Q: The target is a YdhG-like domain-containing protein: MTDRPPTDRAEATARIDAILAALPDDQQAALRSLRELVAATAPEAEEAISYGVPAFRYHGRSLVGYAGAKAHCSFFPMSGSILDGHREALKAFDMAKGTVRFTPARPLPGDVVIAIVRERMAEIDAARR
The starting antibody Fv, numbered sequentially along each chain, is: VH: EVQLVQSGAEVKKPGESLKISCKGSGYKFAFFPIAWVRQMPGKGLEWMGMIWPVYRVTRYSPSFQGQVTISADKSITTAYLQWSSLKASDTAMYYCARGTRLSSGGYDYWGQGTLVTVSS VL: DIVMTQTPLSSPVTLGQPASISCRSSQSLQTSNGNNYLSWLQQRPGQPPRLLIYKASNRLSGVPDRFSGSGAGTDFTLKISRVEAEDVGVYYCMQSLELPVTFGGGTKVEIK

A model of the two together, with the target as the first chain:
Amino acid sequence: MTDRPPTDRAEATARIDAILAALPDDQQAALRSLRELVAATAPEAEEAISYGVPAFRYHGRSLVGYAGAKAHCSFFPMSGSILDGHREALKAFDMAKGTVRFTPARPLPGDVVIAIVRERMAEIDAARR
Amino acid sequence: EVQLVQSGAEVKKPGESLKISCKGSGYKFAFFPIAWVRQMPGKGLEWMGMIWPVYRVTRYSPSFQGQVTISADKSITTAYLQWSSLKASDTAMYYCARGTRLSSGGYDYWGQGTLVTVSS
Amino acid sequence: DIVMTQTPLSSPVTLGQPASISCRSSQSLQTSNGNNYLSWLQQRPGQPPRLLIYKASNRLSGVPDRFSGSGAGTDFTLKISRVEAEDVGVYYCMQSLELPVTFGGGTKVEIK
């Protein structure tokens, strides 16, 4: 009675794999690399589909998301204030409300990705107190 | 098609420096992490650390933090493992491996190994 | 660090008979999305390790179907349904849930 498997969680990872596999080779490789860096930074986070895109959730809250589009890749920090705090480090990247765009030829700086993920985890942890 | 080719065997003395290499081919090198794994003679496998070449991000096992340096040169698709001062206890086989945690869930391609012998 | 414990240490088997290798982790390798980050490696004598099974039960392309993985959480099993001469070697379980990646101590499969 108590061992109902979380089939929708396994489905989310499989759906993300399918979404990424359908992208052009360079975008697929870049987004899989980003996915792995986020997963390594936030090992407790779970994969999900949020707002129609691949994402991670941390303690039931959206952590970050990512997507491929026609001409670019997108990273969604899920917090406009966190993204704004990195504007100088990301000045070479096209930024919009809550989104930073990158390409396989110009990936996001790894230290900035790590910082954003950690700041979002801290934001979620603080909101849970 | 995917290959990881490591530099040849080394015979060194304690206190000497060493840098061994792992050249990847047949895939988008920069976008896959490379790990280094030690196997002491007659012993099991030990994860030393890894690098994401695209991000220049490294992670080390606590047992190897400060003992070795992991690096990569994307322009020649090569990862490196480096000691500033070898010890006799560094005598081992060293493997590089490619893989991802989420996609394949493991290390799907391995180099042939580099035997390092450190003796006085 | 997640400790991985393999049993048995040695598994001598008659050719054509099954072999079974157990791996236990000190904490669950299952994430909230249901994946178990446990892999099985084979190391034939004088060769580098080779991935057989990933995410507990997924056989890598090119691995014979006599190899199967099962288990979840903290307990995992690798089975070889009919051992062949080429299966001689050391088998390692490996967790990739958390860094550092850690391995079991290995199980030597040999023909008696």
């Amino acid at each position: 009675m108590t061992d109902r498997p979380p089939t929708d969680r396994a489905e989310a990872t499989a759906r993300i794999d399918a979404i990424l596999a359908a992208l052009p080779d360079d975008q697929q490789a870049a987004l899989r690399s980003l996915r792995e860096l986020v997963a390594a930074t936030a090992p407790e986070a779970e994969e999900a589909i949020s707002y129609g895109v691949p994402a991670f959730r941390y303690h039931g809250r959206s952590l970050v998301g990512y997507a491929g589009a026609k001409a670019h890749c997108s990273f969604f920090p899920m917090s406009g204030s966190i993204l704004d705090g990195h504007r100088e480090a990301l000045k070479a990247f096209d930024m919009a409300k809550g989104t930073v765009r990158f390409t396989p030829a110009r990936p996001l700086p790894g230290d900035v990705v790590i910082a954003i993920v950690r700041e979002r985890m801290a934001e979620i942890d603080a909101a849970r107190r | 098609e995917v290959q990881l080719v490591q530099s040849g065997a080394e015979v060194k003395k304690p206190g000497e420096s060493l840098k061994i290499s792992c050249k990847g081919s047949g895939y988008k090198f920069a976008f896959f992490p490379i790990a280094w794994v030690r196997q002491m003679p007659g012993k099991g496998l030990e994860w030393m650390g890894m690098i994401w070449p695209v991000y220049r991000v490294t992670r080390y096992s606590p047992s190897f933090q400060g003992q070795v340096t992991i690096s990569a040169d994307k322009s020649i698709t090569t990862a490196y493992l480096q000691w500033s001062s070898l010890k006799a206890s560094d005598t081992a086989m060293y493997y590089c491996a490619r893989g991802t945690r989420l996609s394949s869930g493991g290390y799907d391609y391995w180099g042939q190994g580099t035997l390092v012998t450190v003796s006085s | 660090d997640i400790v991985m414990t393999q049993t048995p240490l040695s598994s001598p088997v008659t050719l054509g008979q099954p072999a079974s290798i157990s791996c236990r982790s000190s904490q669950s390798l299952q994430t909230s999305n249901g994946n178990n980050y446990l892999s099985w490696l084979q190391q034939r004598p004088g060769q580098p390790p080779r991935l057989l099974i990933y995410k507990a039960s997924n056989r890598l392309s090119g691995v014979p179907d006599r190899f199967s993985g099962s288990g979840a959480g903290t307990d995992f099993t690798l089975k070889i349904s009919r051992v062949e001469a080429e299966d001689v070697g050391v088998y390692y379980c490996m967790q990739s849930l958390e860094l550092p990646v850690t391995f079991g101590g290995g199980t030597k499969v040999e023909i008696k």

A: All structures and outcomes here are computed predictions, not measurements.

Q: Heavy-chain Ala30, in CDR-H1, has no steady target contact. Will the target be bound less tightly after mutating alanine 30 to threonine?

A: No, far more tightly, by prediction, and this variant becomes the template. Threonine only grazes target Ala29 and Ser33, but the pose shifts, and heavy-chain Lys28 switches its salt bridge from target Asp26 to Asp25. The gain may come from that repositioning.

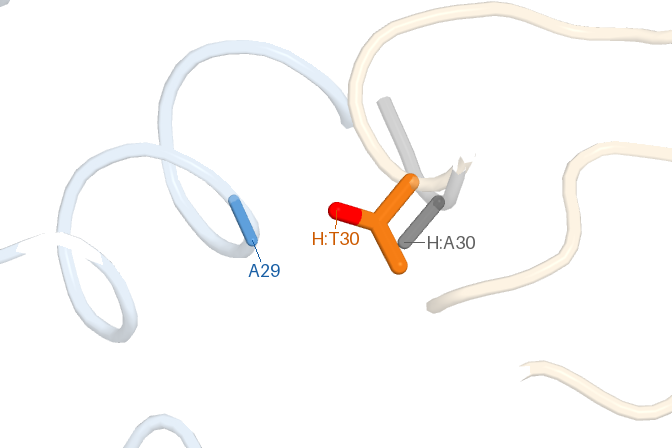
Heavy-chain alanine 30 (gray) to threonine (orange) near target Ala29 (blue), with the old binder laid onto the new pose. Dashes in these pictures mark polar contacts in a single prediction; the text counts only contacts that most of the models share.

Q: In CDR-H2, heavy-chain Val54 rests against target Ser33 and Pro107. Does valine 54 to glutamate sacrifice binding strength?

A: Yes, predicted strength drops. Glutamate meets target Ala29, Ala30 and Ser33 but leaves Pro107, probably costing a useful nonpolar contact.

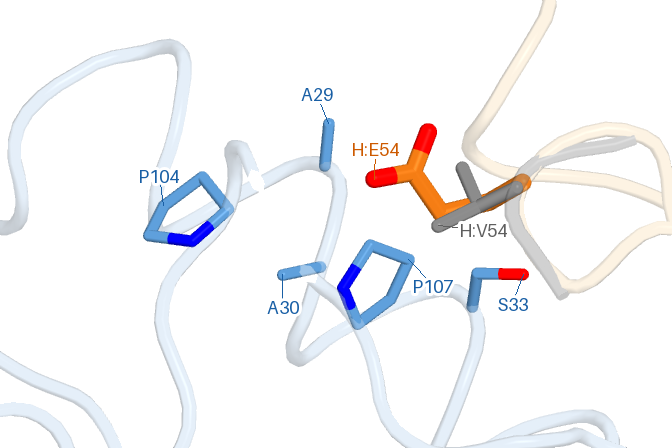
Heavy-chain valine 54 to glutamate, with target Ala29, Ala30, Ser33 and Pro107.

Q: Heavy-chain Tyr55 hydrogen-bonds to the target's Ala30 backbone and nestles among residues including Ser33, Leu37 and Gly110. How does tyrosine 55 to phenylalanine look?

A: Poor; modelled binding deteriorates. The ring keeps most of its packing, but both contacts with target Ala30 go, suggesting the hydroxyl matters.

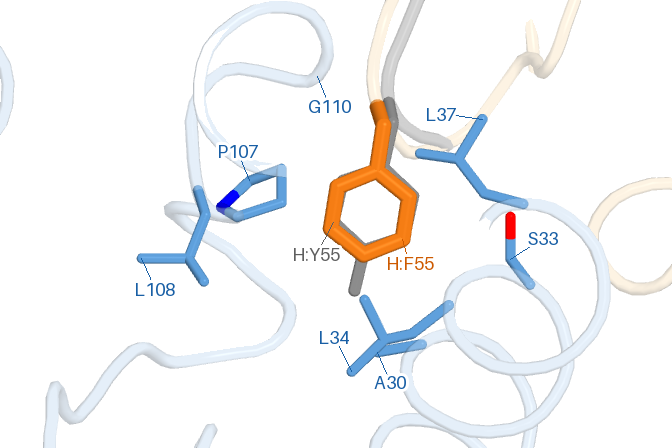
Heavy-chain tyrosine 55 to phenylalanine, with target Ala30, Ser33, Leu37 and Gly110.

Q: Heavy-chain valine 54 to proline, beside target Ser33 and Pro107, would impair recognition. True?

A: True, recognition is predicted to suffer. Proline touches only target Ser33. As with glutamate, losing target Pro107 is a plausible cause.

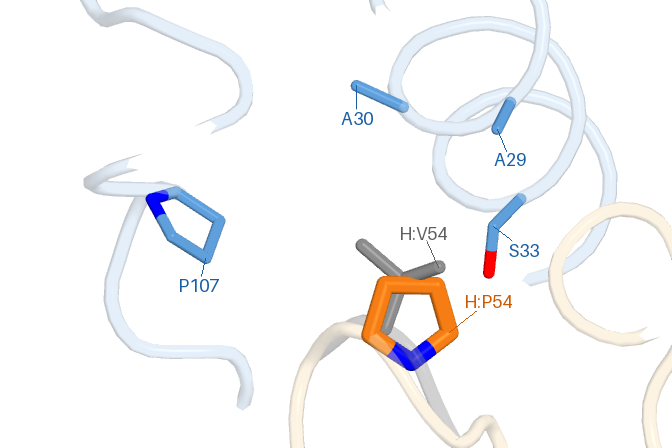
Heavy-chain valine 54 to proline, with target Ser33 and Pro107.

Q: Heavy-chain Thr30 brushes target Ala29 and Ser33. Any benefit from threonine 30 to aspartate?

A: No predicted benefit or harm, so threonine stays. Aspartate leans on target Ala29, and either small polar side chain seems acceptable.

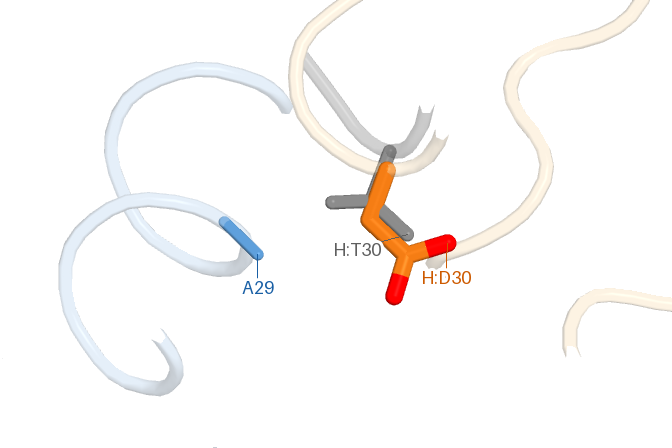
Heavy-chain threonine 30 to aspartate, with target Ala29.

Q: In CDR-H3, heavy-chain Thr100 hydrogen-bonds to target Glu36. Will binding be less tight after threonine 100 to arginine?

A: Yes, far less tight in the model. Despite its opposite charge, arginine hardly reaches target Glu36, and heavy-chain Arg101 loses its backbone bond to that glutamate. Hydrogen-bond geometry seems to outweigh charge.

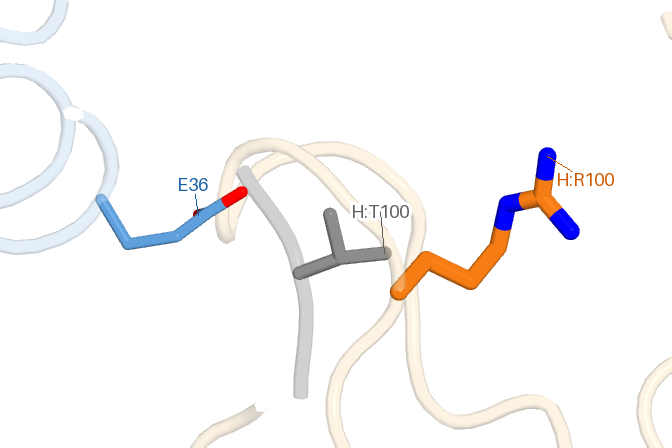
Heavy-chain threonine 100 to arginine, with target Glu36.

Q: Heavy-chain Arg101 bonds through its backbone to target Glu36, and touches target Ala39 and Pro43, hydrogen-bonding to their backbones. Does arginine 101 to tyrosine sacrifice strength?

A: No, computed strength improves, and the template takes this mutation. Tyrosine keeps the bond to target Glu36 and covers Ala39 and Ala40, while light-chain Asn33 and Tyr37 gain hydrogen bonds to the target's Pro43 backbone. The small alanines probably offer a good seat for a ring.

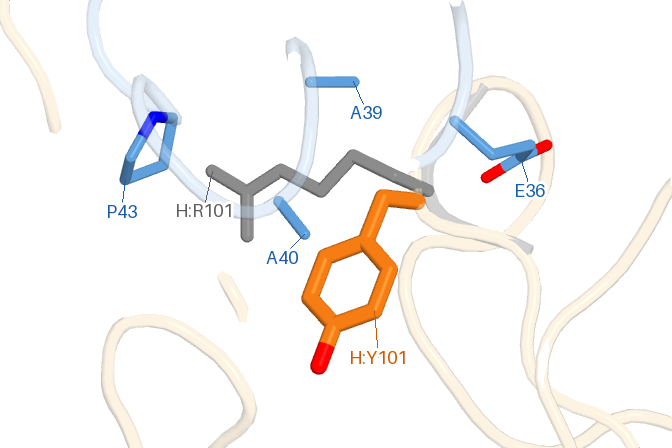
Heavy-chain arginine 101 to tyrosine, with target Glu36, Ala39, Ala40 and Pro43.

Q: Heavy-chain Phe31 lies against target Gln28, Ala29 and Arg32. How does phenylalanine 31 to isoleucine look?

A: Promising: predicted binding improves, making this the template. Isoleucine retains target Ala29 and Arg32. Heavy-chain Phe32 and Trp52 now reach target Glu36, and heavy-chain Tyr55 trades its bond to target Ala30 for one to Ser33. The contacts don't single out a cause.

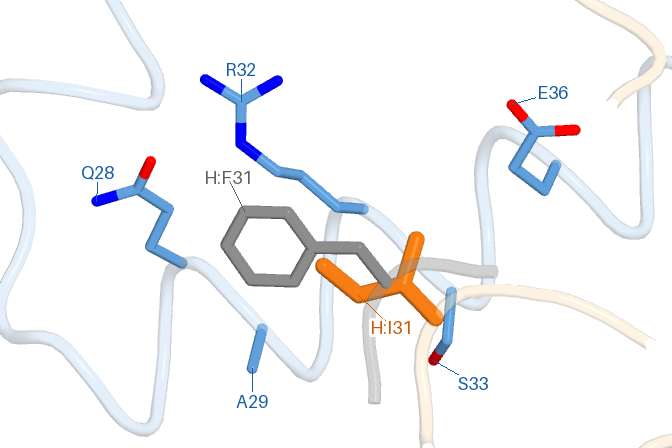
Heavy-chain phenylalanine 31 to isoleucine, with target Gln28, Ala29 and Arg32.

Q: Heavy-chain Phe32 touches target Glu36. Phenylalanine 32 to tyrosine would impair recognition. True?

A: Not true; modelled recognition stays about level, and the template is unchanged. Tyrosine makes the same contact, its hydroxyl apparently adding little.

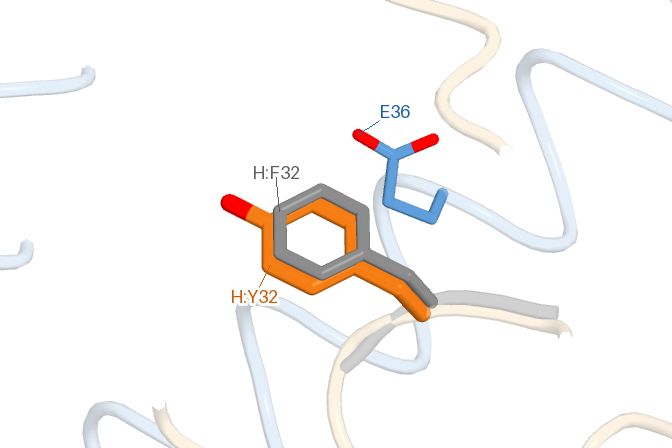
Heavy-chain phenylalanine 32 to tyrosine, with target Glu36.

Q: Heavy-chain Leu102 sits among target Arg35, Glu36, Ala39, Glu47 and Phe56. Any benefit from leucine 102 to arginine?

A: None. It is a large predicted liability. Arginine abandons those neighbors for target Pro43, bonding to its backbone. Despite the glutamates, the vacated site seems to prefer a nonpolar side chain.

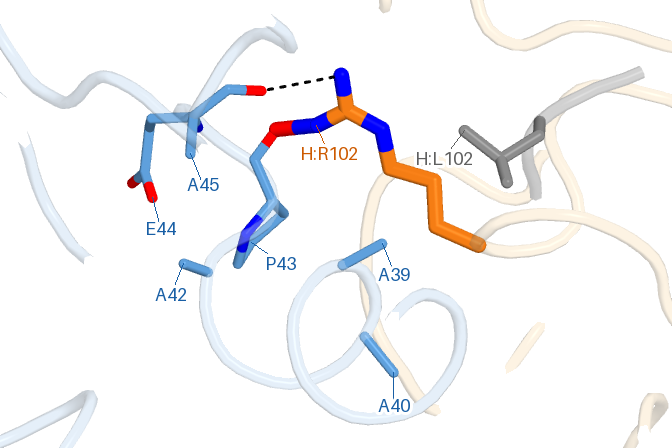
Heavy-chain leucine 102 to arginine near target Ala39 and Pro43, with the old binder laid onto the new pose.

Q: Heavy-chain Tyr101 covers target Ala39 and Ala40 and bonds to Glu36. Will the target be held less tightly after tyrosine 101 to isoleucine?

A: Yes, predicted binding is far weaker. Isoleucine keeps those contacts, so they don't explain it. Heavy-chain Trp52 loses target Glu36 and heavy-chain Tyr55 loses its bond to target Ser33, hinting that the ring at 101 supports the wider fit.

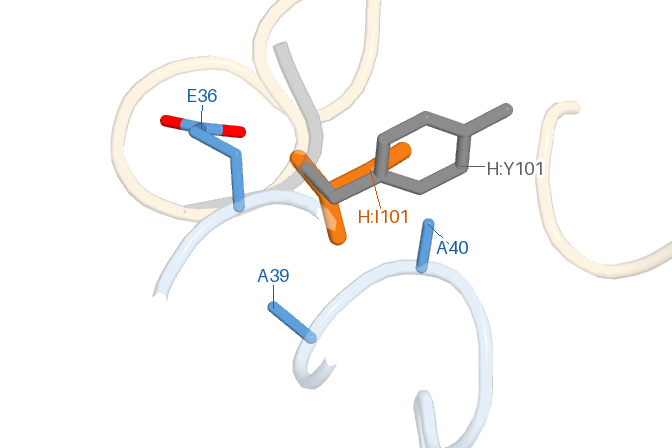
Heavy-chain tyrosine 101 to isoleucine, with target Glu36, Ala39 and Ala40.

Q: Heavy-chain Trp52 spans target Glu36, Leu37 and Ala40. Does tryptophan 52 to leucine sacrifice strength?

A: Yes, a great deal of predicted strength. The variant cannot be placed reliably on the target, so its contacts are unknown. Leucine may be too small to cover this stretch of helix.

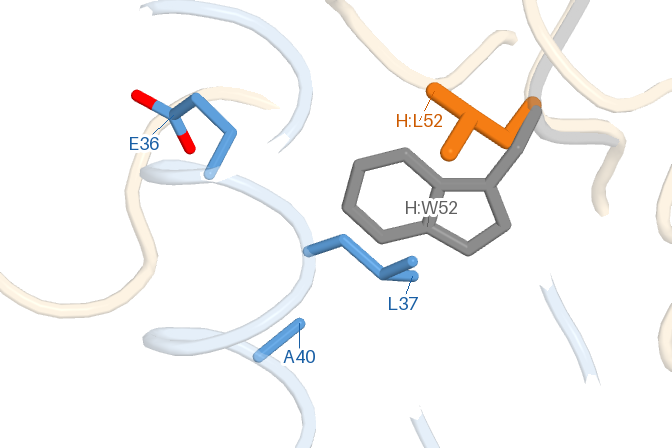
Heavy-chain tryptophan 52 to leucine, laid onto the earlier pose, with target Glu36, Leu37 and Ala40.

Q: Heavy-chain Ile31 rests on target Ala29 and Arg32. How does isoleucine 31 to aspartate look?

A: Poor; computed binding deteriorates. Aspartate touches only target Arg32, without forming a salt bridge. Giving up nonpolar contact with target Ala29 is a likely cost.

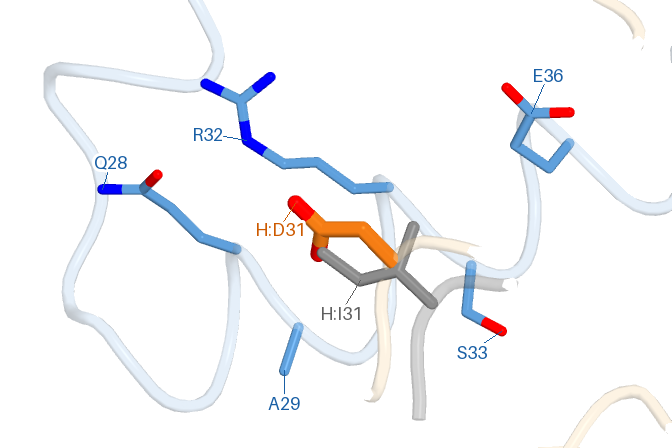
Heavy-chain isoleucine 31 to aspartate, with target Gln28, Ala29 and Arg32.

Q: Heavy-chain Thr100 still hydrogen-bonds to target Glu36. Threonine 100 to asparagine would impair recognition. True?

A: True, predicted recognition falls steeply. Asparagine only skims target Glu36, and light-chain Asn33 loses its contacts with target Glu44. As with arginine, the hydrogen bond disappears, suggesting that threonine's hydroxyl is particularly well placed.

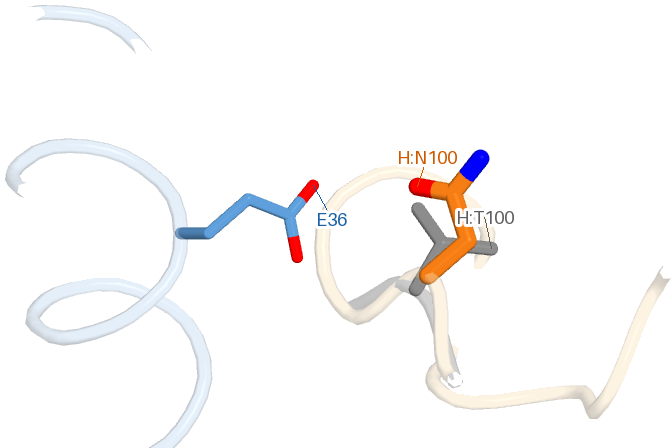
Heavy-chain threonine 100 to asparagine, with target Glu36.

Q: Heavy-chain Tyr55 now bonds to target Ser33 and the Leu34 backbone, and presses against Leu37 and Gly110. Any benefit from tyrosine 55 to asparagine?

A: None. It is a severe liability in the model, and no trustworthy pose emerges. Together with the phenylalanine variant, this suggests that both ring and hydroxyl count.

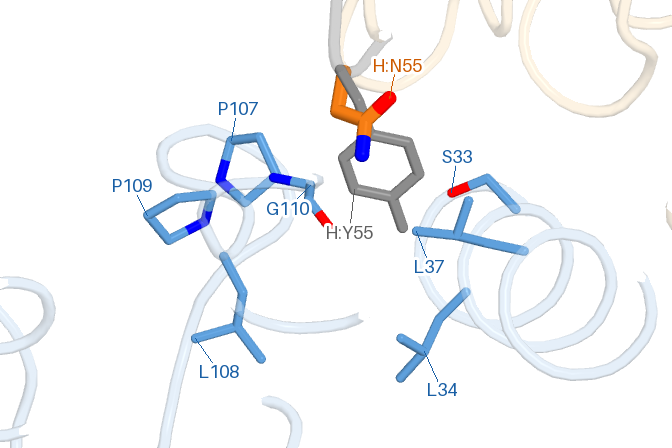
Heavy-chain tyrosine 55 to asparagine, laid onto the earlier pose, with target Ser33, Leu34, Leu37 and Gly110.

Q: Heavy-chain Leu102 contacts target Arg35, Glu36, Ala39, Glu47 and Phe56. Will the target be bound less tightly after leucine 102 to tyrosine?

A: Yes, less tightly, by prediction. Tyrosine keeps target Arg35 and Glu36, bonding to the latter through its own backbone, but loses Ala39, Glu47 and Phe56. The ring is probably too bulky to settle where leucine does.

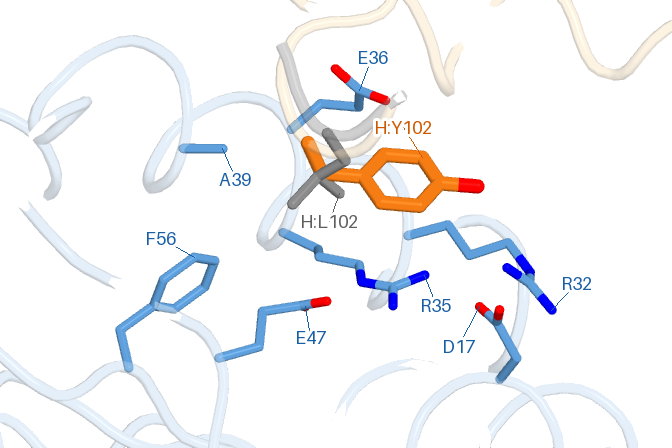
Heavy-chain leucine 102 to tyrosine, with target Arg35, Glu36, Ala39, Glu47 and Phe56.

Q: Heavy-chain Ile31 lies against target Ala29 and Arg32. Does isoleucine 31 to tyrosine sacrifice strength?

A: No, predicted strength is roughly preserved, and isoleucine stays. Tyrosine keeps both neighbors and hydrogen-bonds to target Gln28. That may offset losses elsewhere: heavy-chain Phe32 and Trp52 leave target Glu36, and heavy-chain Tyr55 drops its bond to target Ser33.

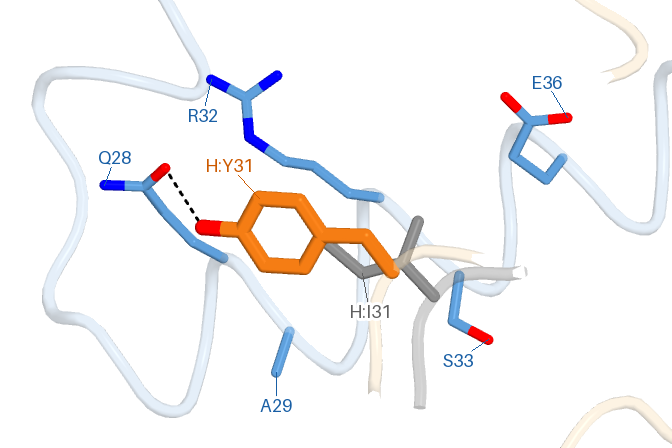
Heavy-chain isoleucine 31 to tyrosine, with target Gln28, Ala29 and Arg32.

Q: Which design is best overall?

A: The template carrying three heavy-chain mutations: alanine 30 to threonine, phenylalanine 31 to isoleucine and arginine 101 to tyrosine. It is predicted to bind far better than the start, with a confidently modelled interface. Its sequence is: VH: EVQLVQSGAEVKKPGESLKISCKGSGYKFTIFPIAWVRQMPGKGLEWMGMIWPVYRVTRYSPSFQGQVTISADKSITTAYLQWSSLKASDTAMYYCARGTYLSSGGYDYWGQGTLVTVSS VL: DIVMTQTPLSSPVTLGQPASISCRSSQSLQTSNGNNYLSWLQQRPGQPPRLLIYKASNRLSGVPDRFSGSGAGTDFTLKISRVEAEDVGVYYCMQSLELPVTFGGGTKVEIK

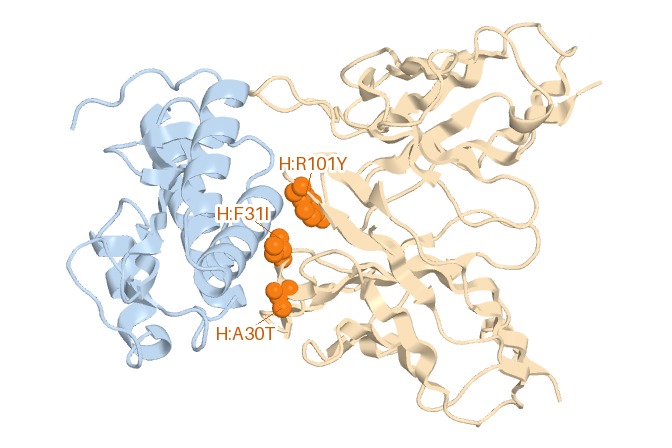
The final complex, with the target pale blue, the binder pale orange and the mutated side chains as orange spheres.

Q: What does this target want from a binder?

A: The predictions favor a heavy chain that grips the target helix around Ser33 to Ala40. Target Glu36 takes hydrogen bonds from the hydroxyl of heavy-chain Thr100 and the backbone of heavy-chain Tyr101. Aromatic rings at heavy-chain 52, 55 and 101 cover the helix, with a hydroxyl preferred at 55. Branched nonpolar side chains suit heavy-chain 54, against target Pro107, and heavy-chain 102, reaching target Phe56. Light-chain Asn33 and Tyr37 add bonds to the target backbone around Pro43.

CDR-H1 appears more forgiving, accepting threonine or aspartate at heavy-chain 30, isoleucine or tyrosine at 31, and phenylalanine or tyrosine at 32. In the heavy chain, the predictions disfavor removing the rings at 52, 55 or 101, replacing Thr100, putting acidic residues at 31 or 54, and placing proline at 54 or tyrosine at 102. They also disfavor arginine at heavy-chain 100 or 102, even with target glutamates close by.